# Nanobody substitutions at the interface with a HicA family toxin

## The starting design

The starting design was a nanobody (VHH) modelled with all three CDR loops against a HicA family toxin from a type II toxin-antitoxin system. All structures and effects on binding described here were computed, and none was measured.

Target sequence: MVKLPIISADEVIGALNKKGFKKVRQSGSHIALQKLEEGKTNTVIVPAHKELAKGTLRSIIRKSGLTVEDFLKLL

Starting nanobody: QLQLVESGGGLVQAGGSMRLSCAASRNIDNFRMGWHRQAPGKQRELVAKIIMTFPTYADSVKGRFTISRDNTKNTVYLQMNSLKVEDTAVYYCAARLFGRGNEYWGQGTQVTVSS

This is the structural model for those sequences.
Amino acid sequence: MVKLPIISADEVIGALNKKGFKKVRQSGSHIALQKLEEGKTNTVIVPAHKELAKGTLRSIIRKSGLTVEDFLKLL
Amino acid sequence: QLQLVESGGGLVQAGGSMRLSCAASRNIDNFRMGWHRQAPGKQRELVAKIIMTFPTYADSVKGRFTISRDNTKNTVYLQMNSLKVEDTAVYYCAARLFGRGNEYWGQGTQVTVSS
């Protein structure tokens, strides 16, 4: 299992922006990012925390369609 | 809060190899570690970074340079092979704390590649 850093929502959003995800709204402590690909929408919810739990970060990476390695390289 | 000390620089002939070390004053587990360089008259540029165990390189050094880290020794390395005159620069170790974004820099070590 690849170790994950302790990172913030802003750092996650910055990484996902590089892969075409864009913030589309924020509802309370939840930030919705969407990537549009030829009739397909991929939505990922990022909690607005300064430190994301590692399990939450793994879920975000998985739902984004990135491998952990590819996500980490975007940081 | 974090001190970085580079070592291993010096004079080397083109085609040669050199290994730089960066000793950190504390645990580096939650830091993005990297090497930057600045040649005379040029802007500082990223050479390599390592996030956890995953390295990334500038195009100009891919295949020739290898970044690695040993967290048990709080140390980051840059192995430089097939050195070229254009690699001549002051090399800086850099660290960025995840979450808070604090950046720390070493004082630099000179690498001079002669033809």

Numbering is sequential along each chain and follows no antibody scheme. In CDR1, Asn30 hydrogen-bonded to the backbone of target Ile6. In CDR2, Lys49 bonded to the backbone of the target's last residue, Leu75, while Ile51, Met52 and Phe54 lay across the target's two termini. In CDR3, Phe98 covered a nonpolar patch, and target Glu11 received a salt bridge from Arg96 and a backbone hydrogen bond from Gly99.

Each step made one substitution in the template, meaning the best design up to that point.

## CDR3 and CDR1 around target Ile6 and Glu11

The first step put tyrosine in place of Arg96, and predicted affinity was far higher. The salt bridge to target Glu11 gave way to a hydrogen bond and packing against the same helix residue, and binder Arg32 gained a hydrogen bond to the backbone of target Leu75. A rigid ring may have fitted here better than a flexible, charged chain. This variant became the template.

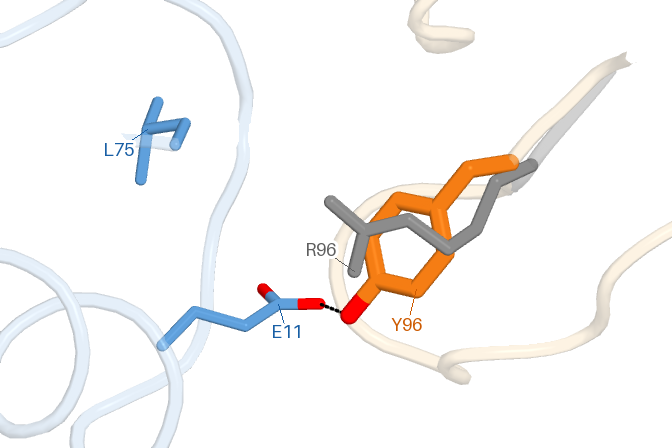
Tyrosine in place of Arg96 near target Glu11 and Leu75, with the old side chain gray, the new one orange and target residues blue. Dashes in these pictures mark polar contacts in a single prediction; some don't hold up in repeat predictions, and the text doesn't count them.

With leucine in place of Asn30, the prediction hardly moved, and the template stayed. Asparagine's backbone hydrogen bond and packing at target Ile6 disappeared, and leucine found no lasting partner. Binder Ile51 traded target Leu72 for Pro5, and binder Phe98 reached target Glu11, which may have offset the loss.

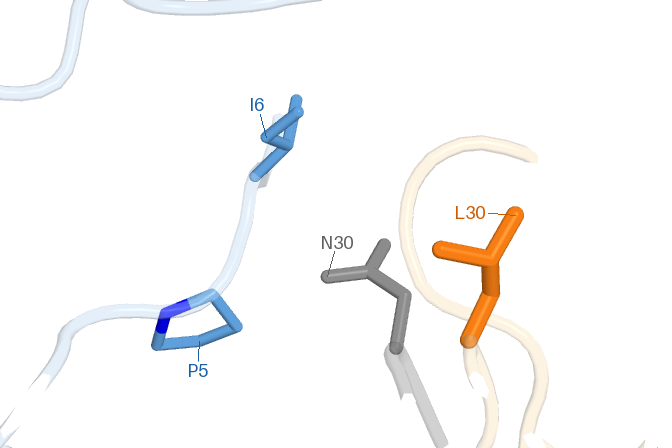
Leucine in place of Asn30, with target Pro5 and Ile6.

Methionine in place of Tyr96 made the modelled interaction much weaker. Tyrosine had both leaned on target Glu11 and hydrogen-bonded to it, whereas this variant could not be placed reliably. Methionine has neither ring nor hydroxyl, and either might have been missed.

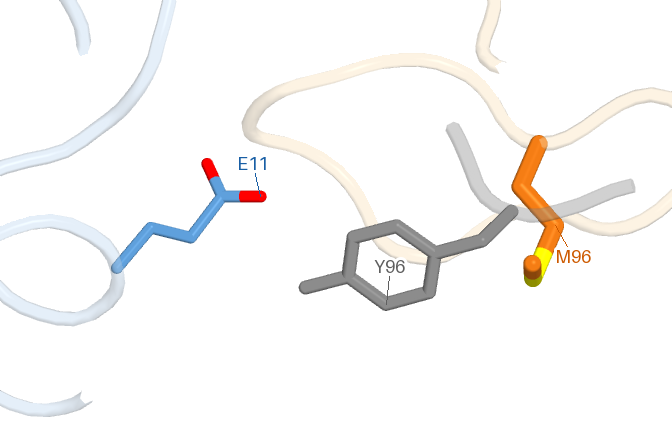
Methionine in place of Tyr96, with target Glu11.

Tyrosine in place of Phe98 came out far behind in the prediction. Phenylalanine had rested on target Pro5, Ile7 and Leu75. Tyrosine kept Ile7 and Leu75 but touched Glu11 instead of Pro5, suggesting that this nonpolar patch accommodated an added hydroxyl poorly.

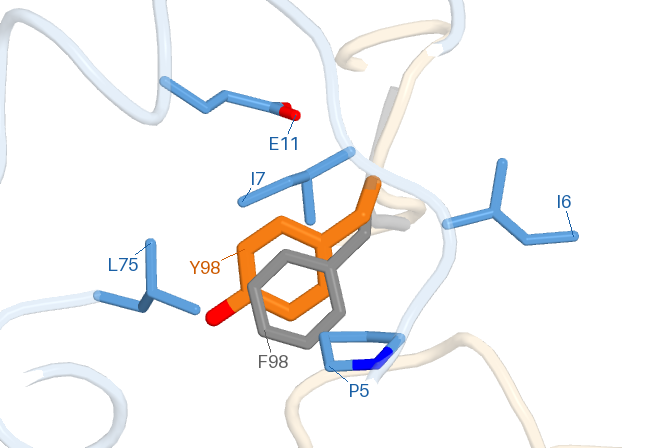
Tyrosine in place of Phe98, with target Pro5, Ile6, Ile7, Glu11 and Leu75.

## CDR1 and CDR2 at the target's termini

Glutamine in place of Arg32 was predicted to diminish binding sharply. Arginine had donated a hydrogen bond to the backbone of target Leu75, and the variant had no dependable binding geometry. Glutamine can also donate hydrogen bonds, so arginine's reach or charge may have mattered near the target's C-terminus.

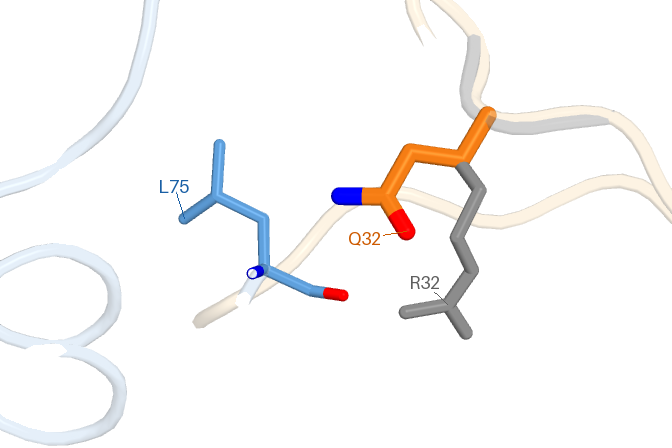
Glutamine in place of Arg32, laid onto the template's pose, with target Leu75.

The next step put leucine in place of Ile51, and predicted affinity was far lower. Both isomers lay against target Leu72 and Leu75, but the surroundings changed. Binder Asn30 lost its hold on target Ile6, and binder Arg32 lost its bond to target Leu75. Binder Lys49 came near the like charge of target Lys18, while binder Phe98 picked up target Glu11. Moving the side chain's branch point apparently shifted how the nanobody sat.

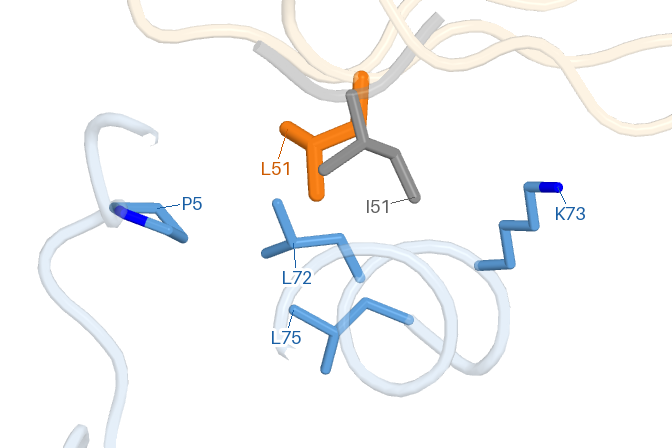
Leucine in place of Ile51, with target Pro5, Leu72, Lys73 and Leu75.

With valine in place of Lys49, the modelled interaction became far weaker. In the template, lysine hydrogen-bonded to the backbone of target Lys73 and Leu75. The variant's placement was uncertain, but a short hydrocarbon side chain cannot make those bonds, which probably contributed.

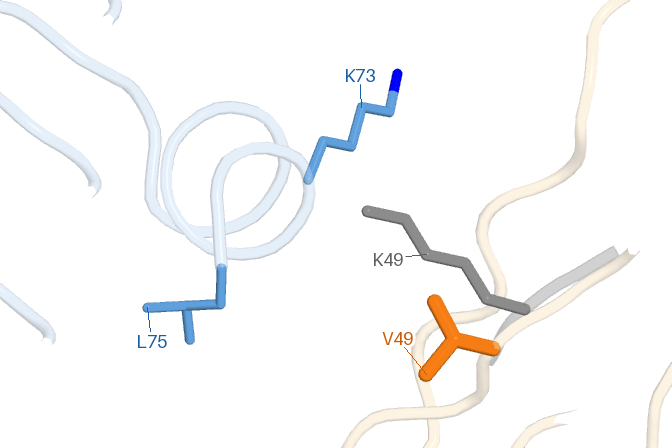
Valine in place of Lys49, with target Lys73 and Leu75.

Tyrosine in place of Arg32 fell far behind the template in the prediction. No trustworthy pose showed what, if anything, replaced the hydrogen bond to target Leu75. Together with the glutamine result, this suggested that a neutral donor was not enough here.

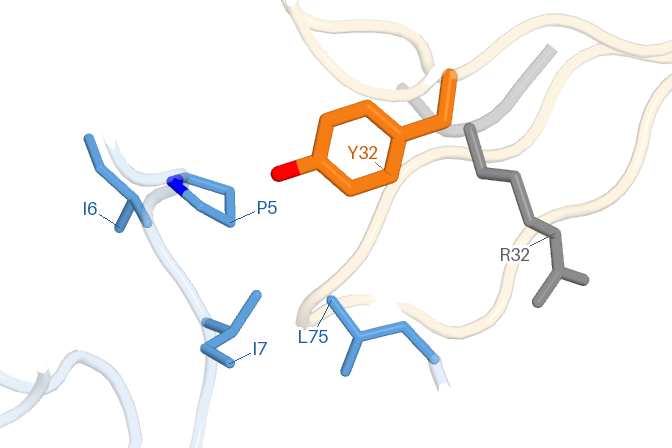
Tyrosine in place of Arg32, with target Pro5, Ile6, Ile7 and Leu75.

Glutamate in place of Asp29 left predicted affinity about level and was not kept. Aspartate had only grazed target Lys3, while the longer glutamate formed a salt bridge with it. The costs of shedding water and ordering two flexible side chains may have cancelled the attraction.

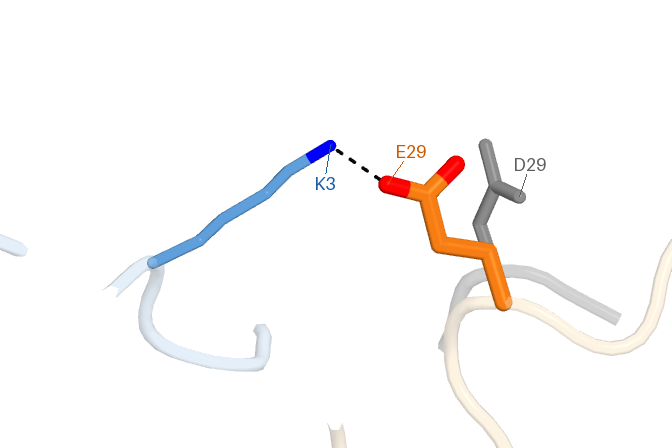
Glutamate in place of Asp29, with target Lys3.

Phenylalanine in place of Ile51 was predicted to diminish binding. The ring stayed on target Leu75 but exchanged Leu72 for Pro5. As with leucine, binder Asn30 and Arg32 lost their contacts, binder Lys49 approached target Lys18, and binder Phe98 met target Glu11. The recurring pattern suggested that shape at position 51 influenced the seating of CDR1.

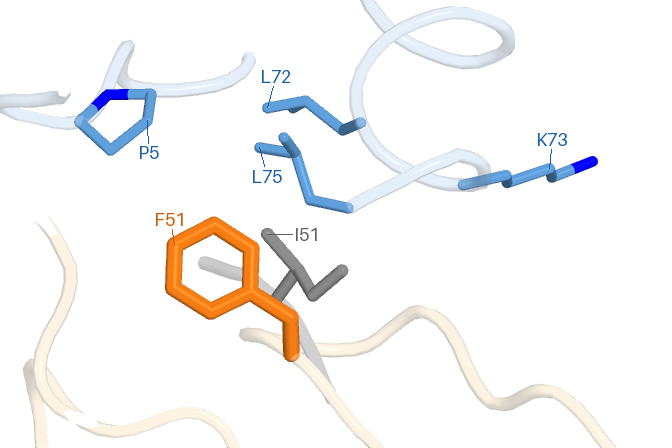
Phenylalanine in place of Ile51, with target Pro5, Leu72, Lys73 and Leu75.

## CDR3 beside target Glu11

Glutamate in place of Leu97 made the modelled interaction stronger, and it joined Tyr96 in the template. Old and new side chains alike only brushed target Glu11, so the contacts did not explain the gain.

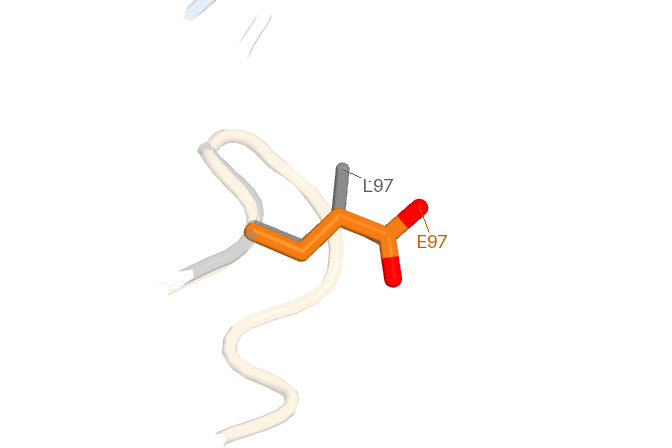
Glutamate in place of Leu97, with no target residue near enough to be drawn.

With serine in place of Tyr96, predicted affinity was much lower. Tyrosine's packing and hydrogen bond at target Glu11 had no clear successor, since the variant's pose was unreliable. Serine retains a hydroxyl, so the likely lesson was that this group needed the reach and surface of the ring.

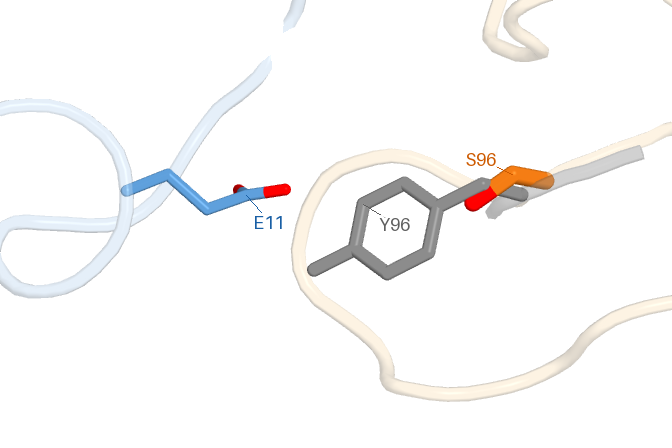
Serine in place of Tyr96, with target Glu11.

## CDR2 along the target's C-terminal helix

Tyrosine in place of Phe54 came out roughly even in the prediction, so phenylalanine stayed. Either ring lay against target Val2, Glu69 and Leu72. Unlike position 98, this site seemed to have room for a hydroxyl.

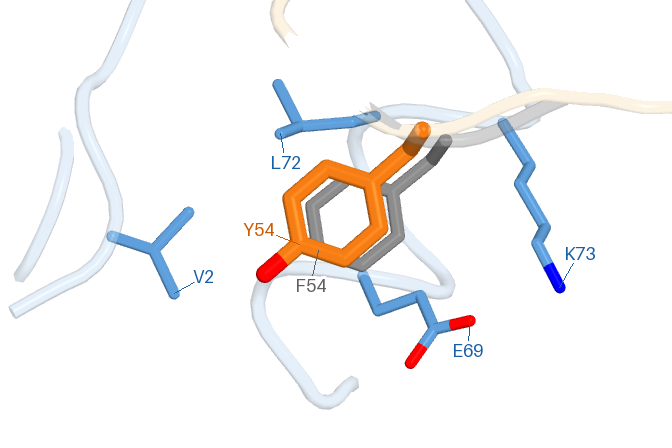
Tyrosine in place of Phe54, with target Val2, Glu69, Leu72 and Lys73.

Valine in place of Ile51 was predicted to boost binding and was carried into the template. Contact with target Leu72 and Leu75 persisted, and binder Arg32 now packed against that same Leu75. Valine keeps isoleucine's branch at the beta carbon, which leucine and phenylalanine lack, and its smaller size may have allowed a closer fit.

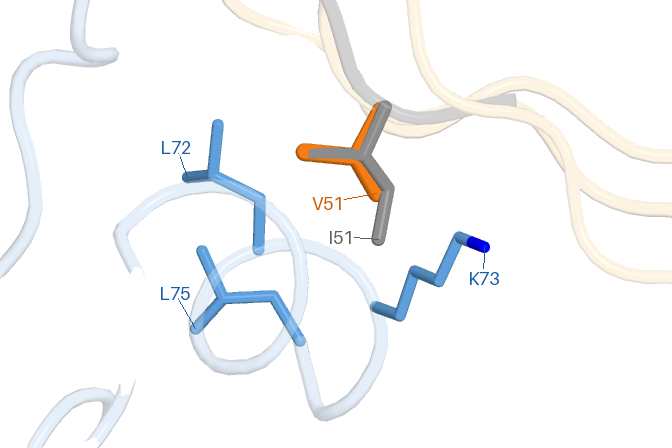
Valine in place of Ile51, with target Leu72, Lys73 and Leu75.

Valine in place of Met52 left the modelled interaction essentially unchanged and was not adopted. Methionine had stretched over target Lys3, Leu4, Pro5 and Leu72, whereas valine reached only Leu72. Its contacts with the target's N-terminal loop apparently added little.

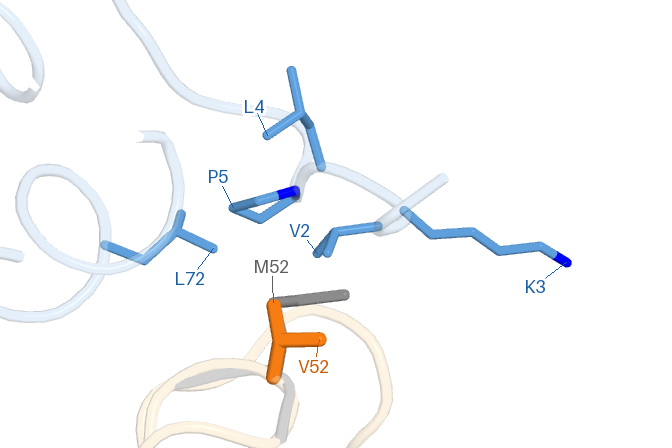
Valine in place of Met52, with target Val2, Lys3, Leu4, Pro5 and Leu72.

With alanine in place of Pro55, predicted affinity was about the same, and the template kept proline. Both residues made only glancing contact with target Lys73, consistent with a position on the rim.

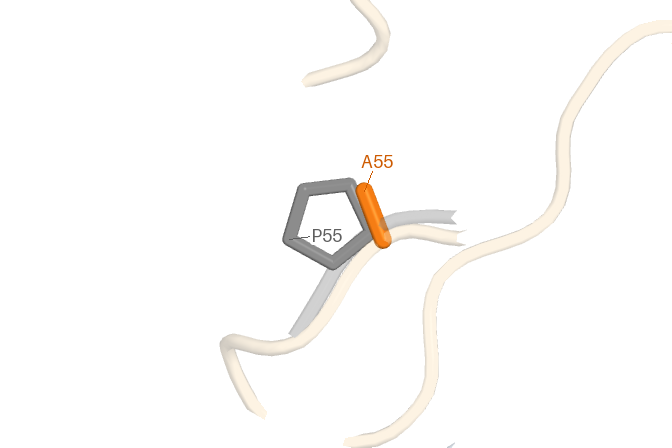
Alanine in place of Pro55, with no target residue near enough to be drawn.

## The whole interface

The best design carried valine in place of Ile51, tyrosine in place of Arg96 and glutamate in place of Leu97. It came out far ahead of the starting design in the prediction, and its interface was modelled with confidence.

Final nanobody: QLQLVESGGGLVQAGGSMRLSCAASRNIDNFRMGWHRQAPGKQRELVAKIVMTFPTYADSVKGRFTISRDNTKNTVYLQMNSLKVEDTAVYYCAAYEFGRGNEYWGQGTQVTVSS

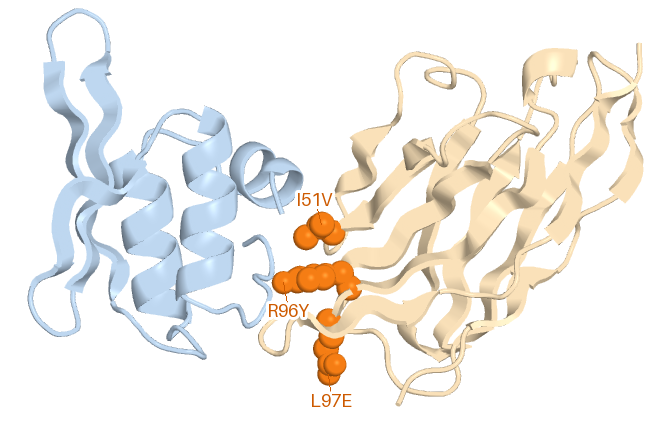
The final complex, with the target pale blue, the binder pale orange and the side chains that differ from the start as orange spheres.

The predictions favored a binder centered on target Glu11 and the nonpolar surface around target Leu75. On the binder, that meant tyrosine at 96 to supply both packing and a hydrogen bond, phenylalanine at 98, and a small, beta-branched residue at 51. Long, positively charged side chains were preferred at 32 and 49, beside the target's C-terminus, even though Lys49 ended up near target Lys18. Glutamate was favored over leucine at 97 for no evident structural reason.

Binder positions 29, 30, 52, 54 and 55 each tolerated the one alternative tried, without benefit. The changes to avoid, according to the predictions, were removing the ring at 96, adding a hydroxyl at 98, placing leucine or phenylalanine at 51, and exchanging Arg32 or Lys49 for the neutral residues tried.